Client: How does a binder cover an exposed, oily patch while accommodating the charged and polar groups around it? That is the problem on this bacterial response regulatory domain-containing protein.

The target sequence is: MARKILIVDDEPSITVPLKFLMEQNRFDVMVVHSGEDALTAIEVFEPDLVLLDVMLPAVDGFQVCQSLRENPLRKNLKIVFLSAMTRDLDIAKGNTLGADAYITKPFSNAEVVRQVKDLLSG

The starting minibinder is: MSLIEKYAKELFEQFKDNPEEFKRIAKSVAEMFGDPELEKKFKEYYIKKAREEGREEAERELERFLR

Consultant: One target helix displays Val16, Pro17, Phe20 and Leu21, a patch bordered by Glu11, Lys19, Glu23 and Gln24. The binder lays its first two helices across it. All structures and binding effects here are inferred by computation, not observed. Each step is compared with the baseline, the best design so far.

Client: What does the binder replacement p.Met32Leu do?

Consultant: It is superior by the score and becomes the baseline. In the binder's second helix, methionine touches target Pro17, Phe107 and Asn109. Leucine keeps these and adds target Leu21, though a backbone hydrogen bond to Asn109 goes. Its branched tip probably suits this nonpolar patch better.

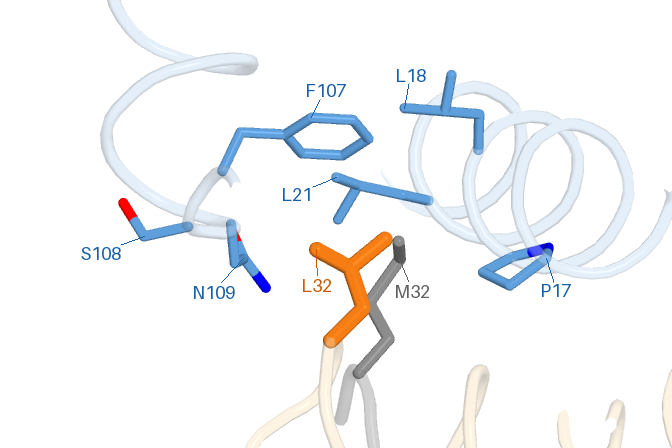
Binder p.Met32Leu, with the old side chain gray, the new one orange, and target residues including Pro17, Leu21 and Phe107 blue. Each close-up shows one of several predicted models, with close polar atoms joined by dashes; the discussion ignores those that don't recur across predictions.

Client: What about p.Glu10Val, p.Glu21Pro and p.Phe33Met together?

Consultant: They are far inferior by the score, and no reliable complex is predicted. In the baseline, binder Glu10 forms a salt bridge with target Lys19, while binder Phe33 meets target Phe20, Leu21 and Gln24. Losing the charge or the ring could hurt, as could proline in the second helix.

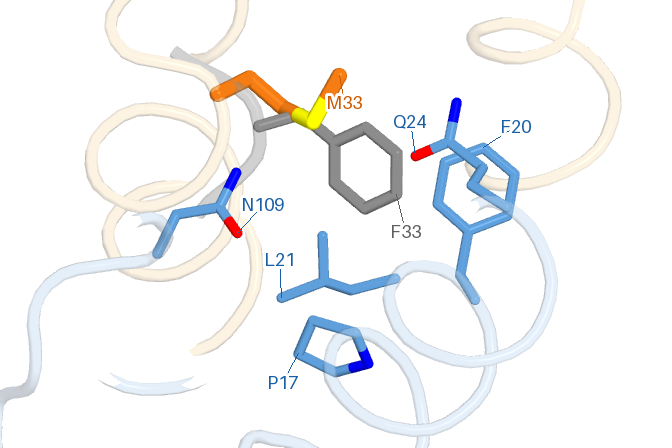
Binder p.Phe33Met with target Phe20, Leu21 and Gln24.

Client: How does p.Leu32Ile fare?

Consultant: By the score, it is inferior. Isoleucine keeps target Pro17 and restores the backbone hydrogen bond to Asn109, but gives up packing against Leu21, Phe107 and Asn109. Branching nearer the backbone seems to put the same bulk in a less useful place.

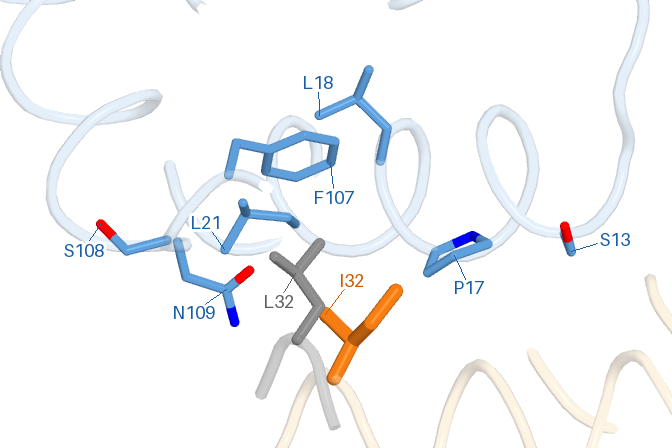
Binder p.Leu32Ile with target Pro17, Leu21, Phe107 and Asn109.

Client: And p.Tyr7Val, p.Glu21Gln and p.Phe33Glu?

Consultant: That step is far inferior by the score, with no dependable placement of the binder. It removes two rings that contact target Phe20, along with binder Tyr7's hydrogen bond to that residue's backbone. Any relief of repulsion between binder Glu21 and target Glu11 apparently cannot compensate.

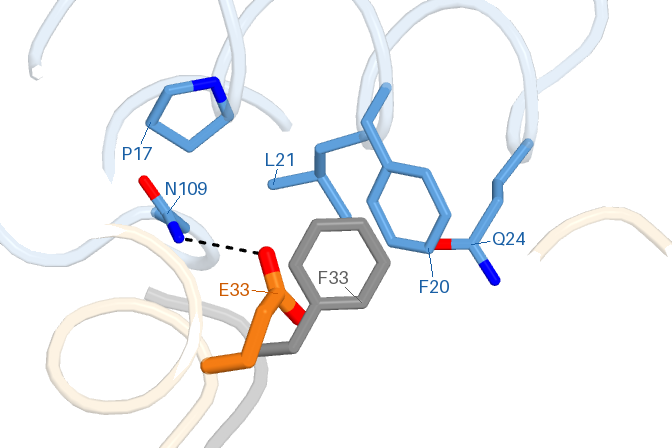
Binder p.Phe33Glu with target Pro17, Phe20 and Leu21.

Client: What comes of p.Glu10Gln, p.Leu32Ile and p.Phe33Glu?

Consultant: The result is far inferior by the score, and its position on the target is uncertain. Glutamine cannot keep the salt bridge to target Lys19, isoleucine is already unfavorable alone, and glutamate would bring a charge against target Phe20 and Leu21. Their shares cannot be separated.

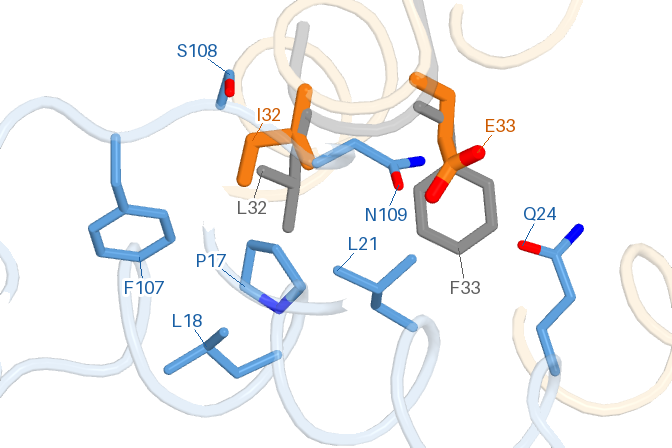
Binder p.Leu32Ile and p.Phe33Glu laid onto the earlier design's pose, with target Pro17, Leu21 and Phe107.

Client: What happens with p.Val29Phe?

Consultant: It is inferior by the score, by a wide margin. This second-helix valine rests against target Pro17 and Phe20. Phenylalanine also reaches Val16, but binder Glu10 and Leu11 lose target Phe20, and the salt bridge to Lys19 breaks. Despite new hydrogen bonds elsewhere, the ring appears to displace the first helix.

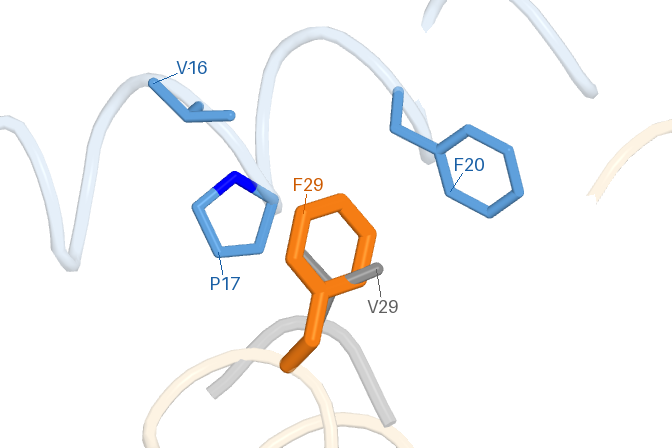
Binder p.Val29Phe with target Val16, Pro17 and Phe20.

Client: And p.Phe33His?

Consultant: Histidine is inferior by the score. It still touches target Phe20 and Leu21, and makes hydrogen bonds to Gln24 and the Pro17 backbone. Those bonds may not repay the cost of taking a polar ring out of water.

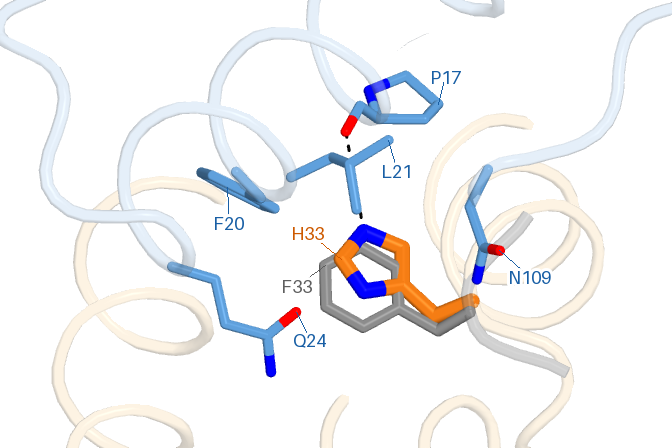
Binder p.Phe33His with target Pro17, Phe20, Leu21 and Gln24.

Client: What do p.Arg24Gly, p.Val29Ala and p.Leu32Val do together?

Consultant: They give a design far inferior by the score, whose bound arrangement cannot be trusted. All three shorten second-helix side chains. Binder Arg24 supplies a salt bridge to target Glu11 and a hydrogen bond to Ser13, which glycine's lack of a side chain would forfeit. Binder Val29 and Leu32 both cover target Pro17, so trimming them probably leaves the patch poorly filled.

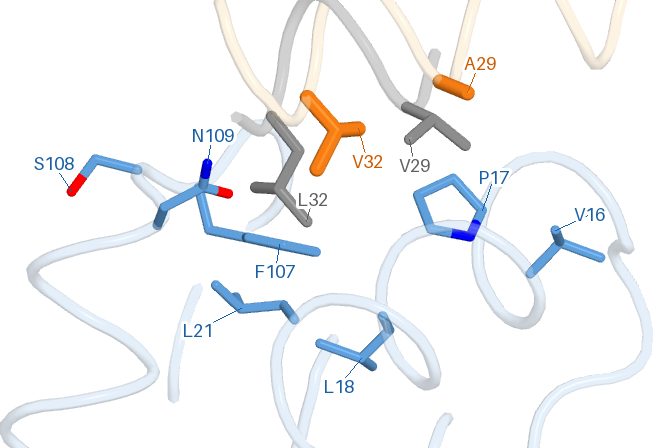
Binder p.Leu32Val and p.Val29Ala with target Val16, Pro17, Leu21 and Phe107.

Client: How about p.Lys6Ala, p.Tyr7Gln and p.Ser28Gly?

Consultant: By the score, the trio is far inferior. Alanine removes a salt bridge to target Glu23, along with a like-charge approach to Lys19. Glycine loses target Ser13 and may loosen the second helix, where binder Leu32 loses target Leu21. Glutamine retains tyrosine's contacts with target Phe20 and adds a hydrogen bond to Gln24. This step alone cannot assign blame.

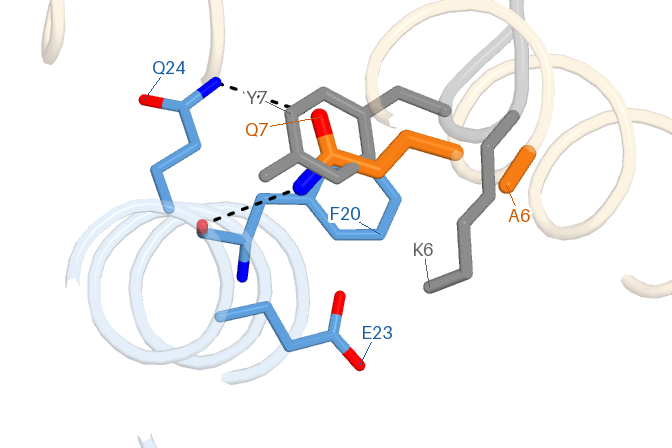
Binder p.Tyr7Gln and p.Lys6Ala with target Phe20, Glu23 and Gln24.

Client: What does p.Tyr7Gln do by itself?

Consultant: Alone it is superior by the score, so the baseline now carries Gln7 and Leu32. Like tyrosine, this first-helix glutamine touches target Phe20 and bonds to its backbone, and it adds a hydrogen bond to target Glu23, although binder Lys6 loses its salt bridge there. A flexible amide may suit this polar rim better than a large ring. The previous setback therefore probably involves the other two replacements or the combination.

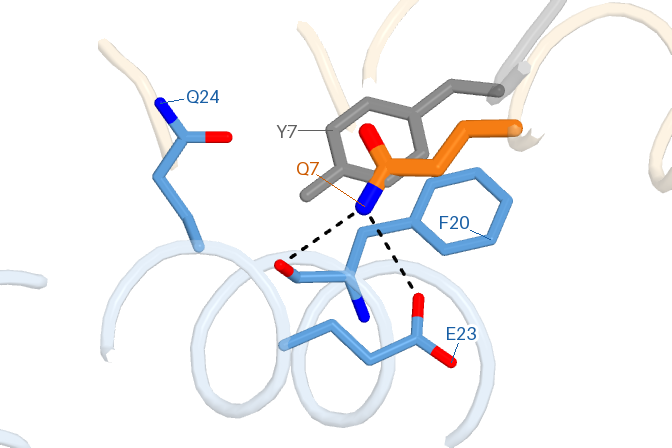
Binder p.Tyr7Gln with target Phe20, Glu23 and Gln24.

Client: How does p.Val29Phe fare on this baseline?

Consultant: Once again it is far inferior by the score. Valine now touches target Val16, Pro17 and Phe20, and the ring reaches no additional partner. Binder Leu3 and Ile4 come against target Phe20, while binder Gln7 loses both hydrogen bonds. On both baselines, bulk at position 29 seems to disturb how the first helix sits.

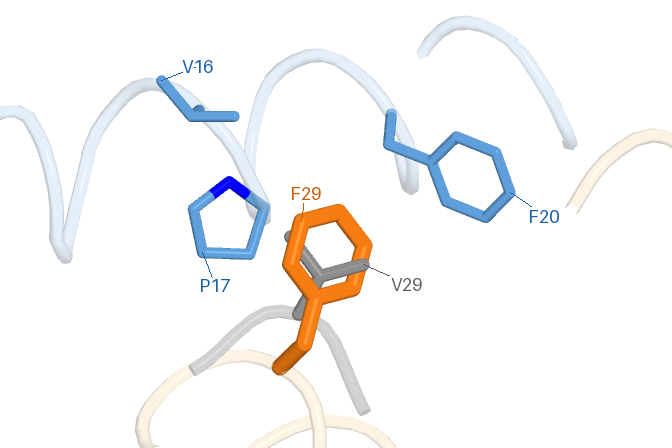
Binder p.Val29Phe beside target Val16, Pro17 and Phe20.

Client: And p.Phe33Tyr?

Consultant: The score rates it far inferior. Tyrosine preserves the contacts with target Phe20, Leu21 and Gln24 and adds a hydrogen bond to the Phe20 backbone, while binder Val29 loses target Val16. As with histidine, burying a polar group may be costly, but the contacts do not explain so large a drop.

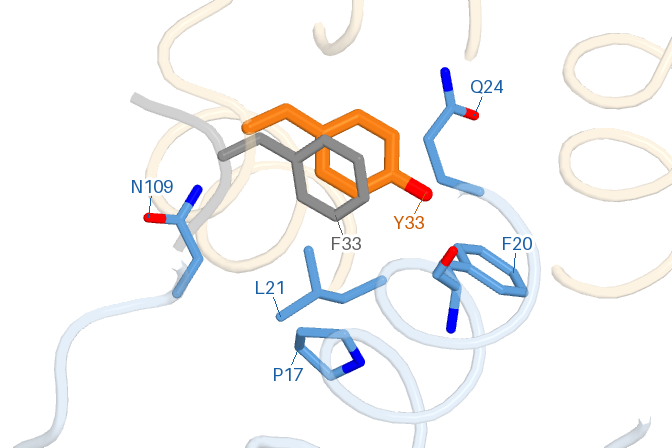
Binder p.Phe33Tyr with target Phe20, Leu21 and Gln24.

Client: What about p.Glu10Pro, p.Leu11Val and p.Val29Leu?

Consultant: This combination is far inferior by the score and yields no credible model of the complex. All three original residues touch target Phe20. Proline would remove the salt bridge to target Lys19 and could kink the first helix, valine shortens the reach of position 11, and leucine might crowd position 29. Any of these could contribute.

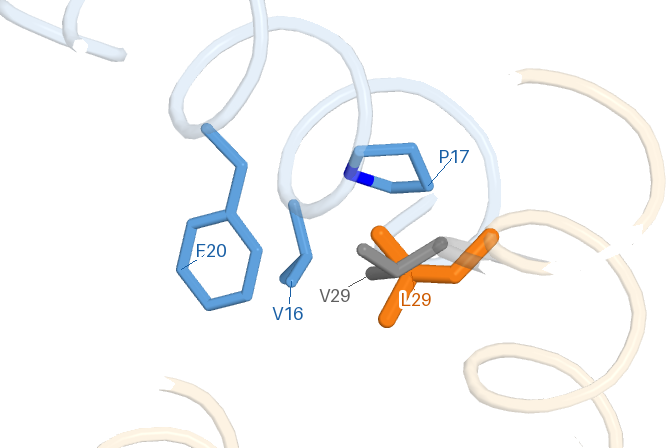
Binder p.Val29Leu with target Val16, Pro17 and Phe20.

Client: What is the effect of p.Leu3Ile?

Consultant: It is about level by the score, so the baseline stays. Near the start of the first helix, leucine lies against target Glu23 and Gln24, whereas isoleucine only grazes Gln24. Binder Gln7 also loses both hydrogen bonds, and binder Val29 loses target Val16. The lack of a clear penalty suggests that these contacts matter little, and that hydrogen bonding may not explain Gln7's advantage.

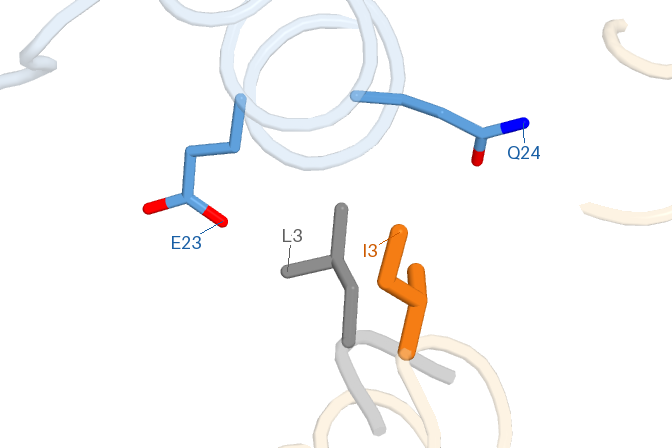
Binder p.Leu3Ile with target Glu23 and Gln24.

Client: How do p.Leu11Gln, p.Phe15Met and p.Ser28Lys fare?

Consultant: Together they are far inferior by the score, leaving the binding geometry unresolved. In the baseline, binder Leu11 meets target Phe20, binder Phe15 brushes target Pro12 and Val16, and binder Ser28 sits against target Ser13. A polar amide beside Phe20 or a long, charged lysine in a small serine's place could be responsible, though no replacement is isolated.

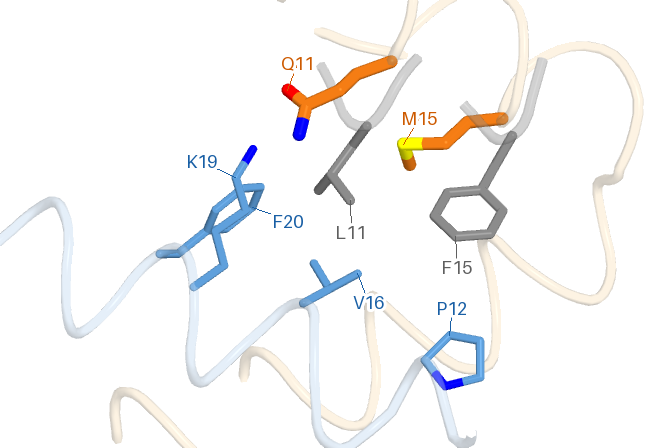
Binder p.Leu11Gln and p.Phe15Met laid onto the earlier design's pose, with target Pro12, Val16 and Phe20.

Client: And p.Lys40Arg?

Consultant: The score is essentially unchanged, and the replacement is not kept. Position 40 is in the binder's third helix, where neither side chain makes lasting contact with the target. Exchanging one positive residue for another there would be expected to do little.

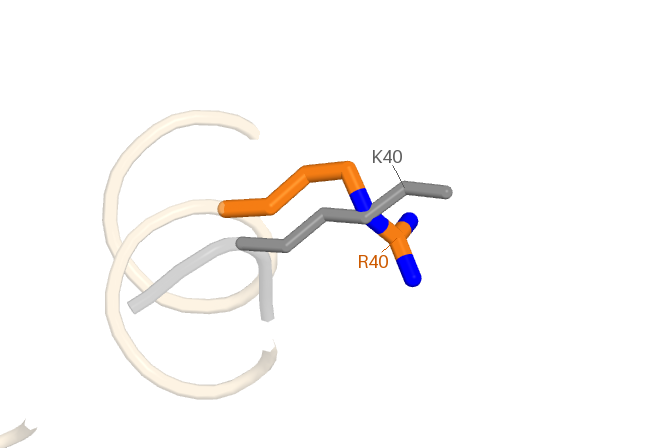
Binder p.Lys40Arg, with no target residue near enough to be drawn.

Client: What comes of p.Leu3Ile, p.Gln14Met and p.Ile25Val?

Consultant: The set is superior by the score, and all three enter the baseline. At position 3, isoleucine keeps target Gln24 but not Glu23. At position 14, also in the first helix, glutamine scarcely reaches target Val16, whereas methionine settles against it. In the second helix, valine retains target Pro12 and Val16 but releases Ser13. Binder Arg24 loses its salt bridge to target Glu11, and binder Gln7 loses its bonds to target Phe20 and Glu23. Better nonpolar cover of target Val16 is a plausible reason for the gain, but only p.Leu3Ile appears alone, with little effect, so the credit stays shared.

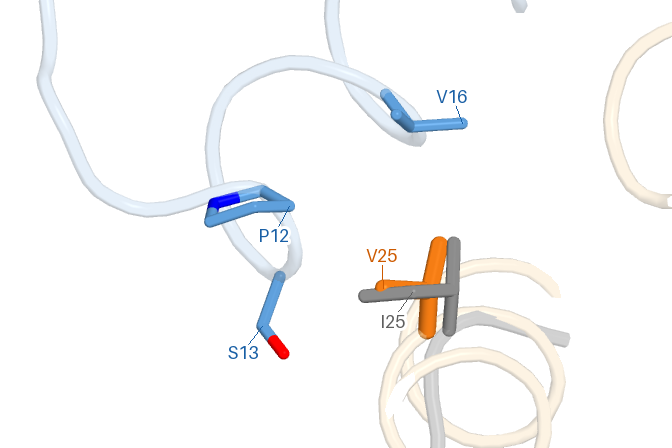
Binder p.Ile25Val with target Pro12, Ser13 and Val16.

Client: Which design is best overall?

Consultant: That latest baseline, carrying p.Leu3Ile, p.Tyr7Gln, p.Gln14Met, p.Ile25Val and p.Met32Leu. It is far superior to the start by the score, and its interface is predicted with confidence. In it, binder Gln7 touches target Phe20 and hydrogen bonds to Gln24, while binder Leu32 makes the backbone bond to target Asn109.

Its sequence is: MSIIEKQAKELFEMFKDNPEEFKRVAKSVAELFGDPELEKKFKEYYIKKAREEGREEAERELERFLR

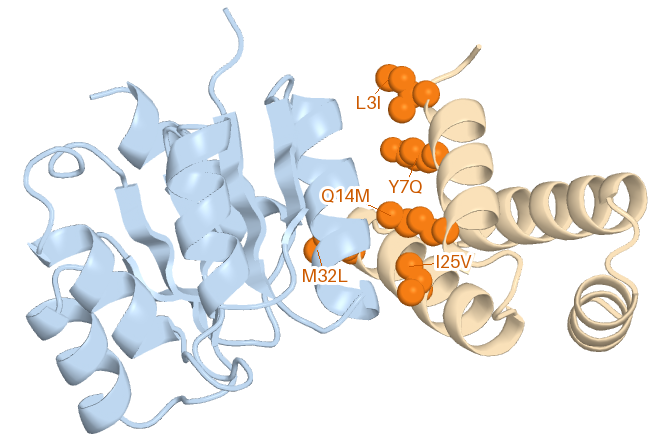
The whole final complex, with the target pale blue, the binder pale orange, and side chains that differ from the start as orange spheres.

Client: So what does this target want from a binder?

Consultant: The predictions favor closely fitted nonpolar side chains over target Val16, Pro17, Phe20 and Leu21. On the binder's second helix, that means a compact valine at 29, a leucine at 32 that reaches target Leu21 and Phe107, and phenylalanine at 33. On the first helix, they prefer glutamine to tyrosine at 7. They also appear to favor binder Leu11 against target Phe20, binder Met14 and Val25 around target Val16, a small serine at 28, and binder Glu10 paired with target Lys19, though that evidence comes only from combined replacements. Binder positions 3 and 40 tolerate conservative changes.

The predictions disfavor a large ring at 29, branching next to the backbone at 32, and polar or charged groups at 33. Every combination that puts proline or glycine into the contacting helices also fares poorly. At the center of this site, an added hydrogen bond seems a poor trade for a good nonpolar fit.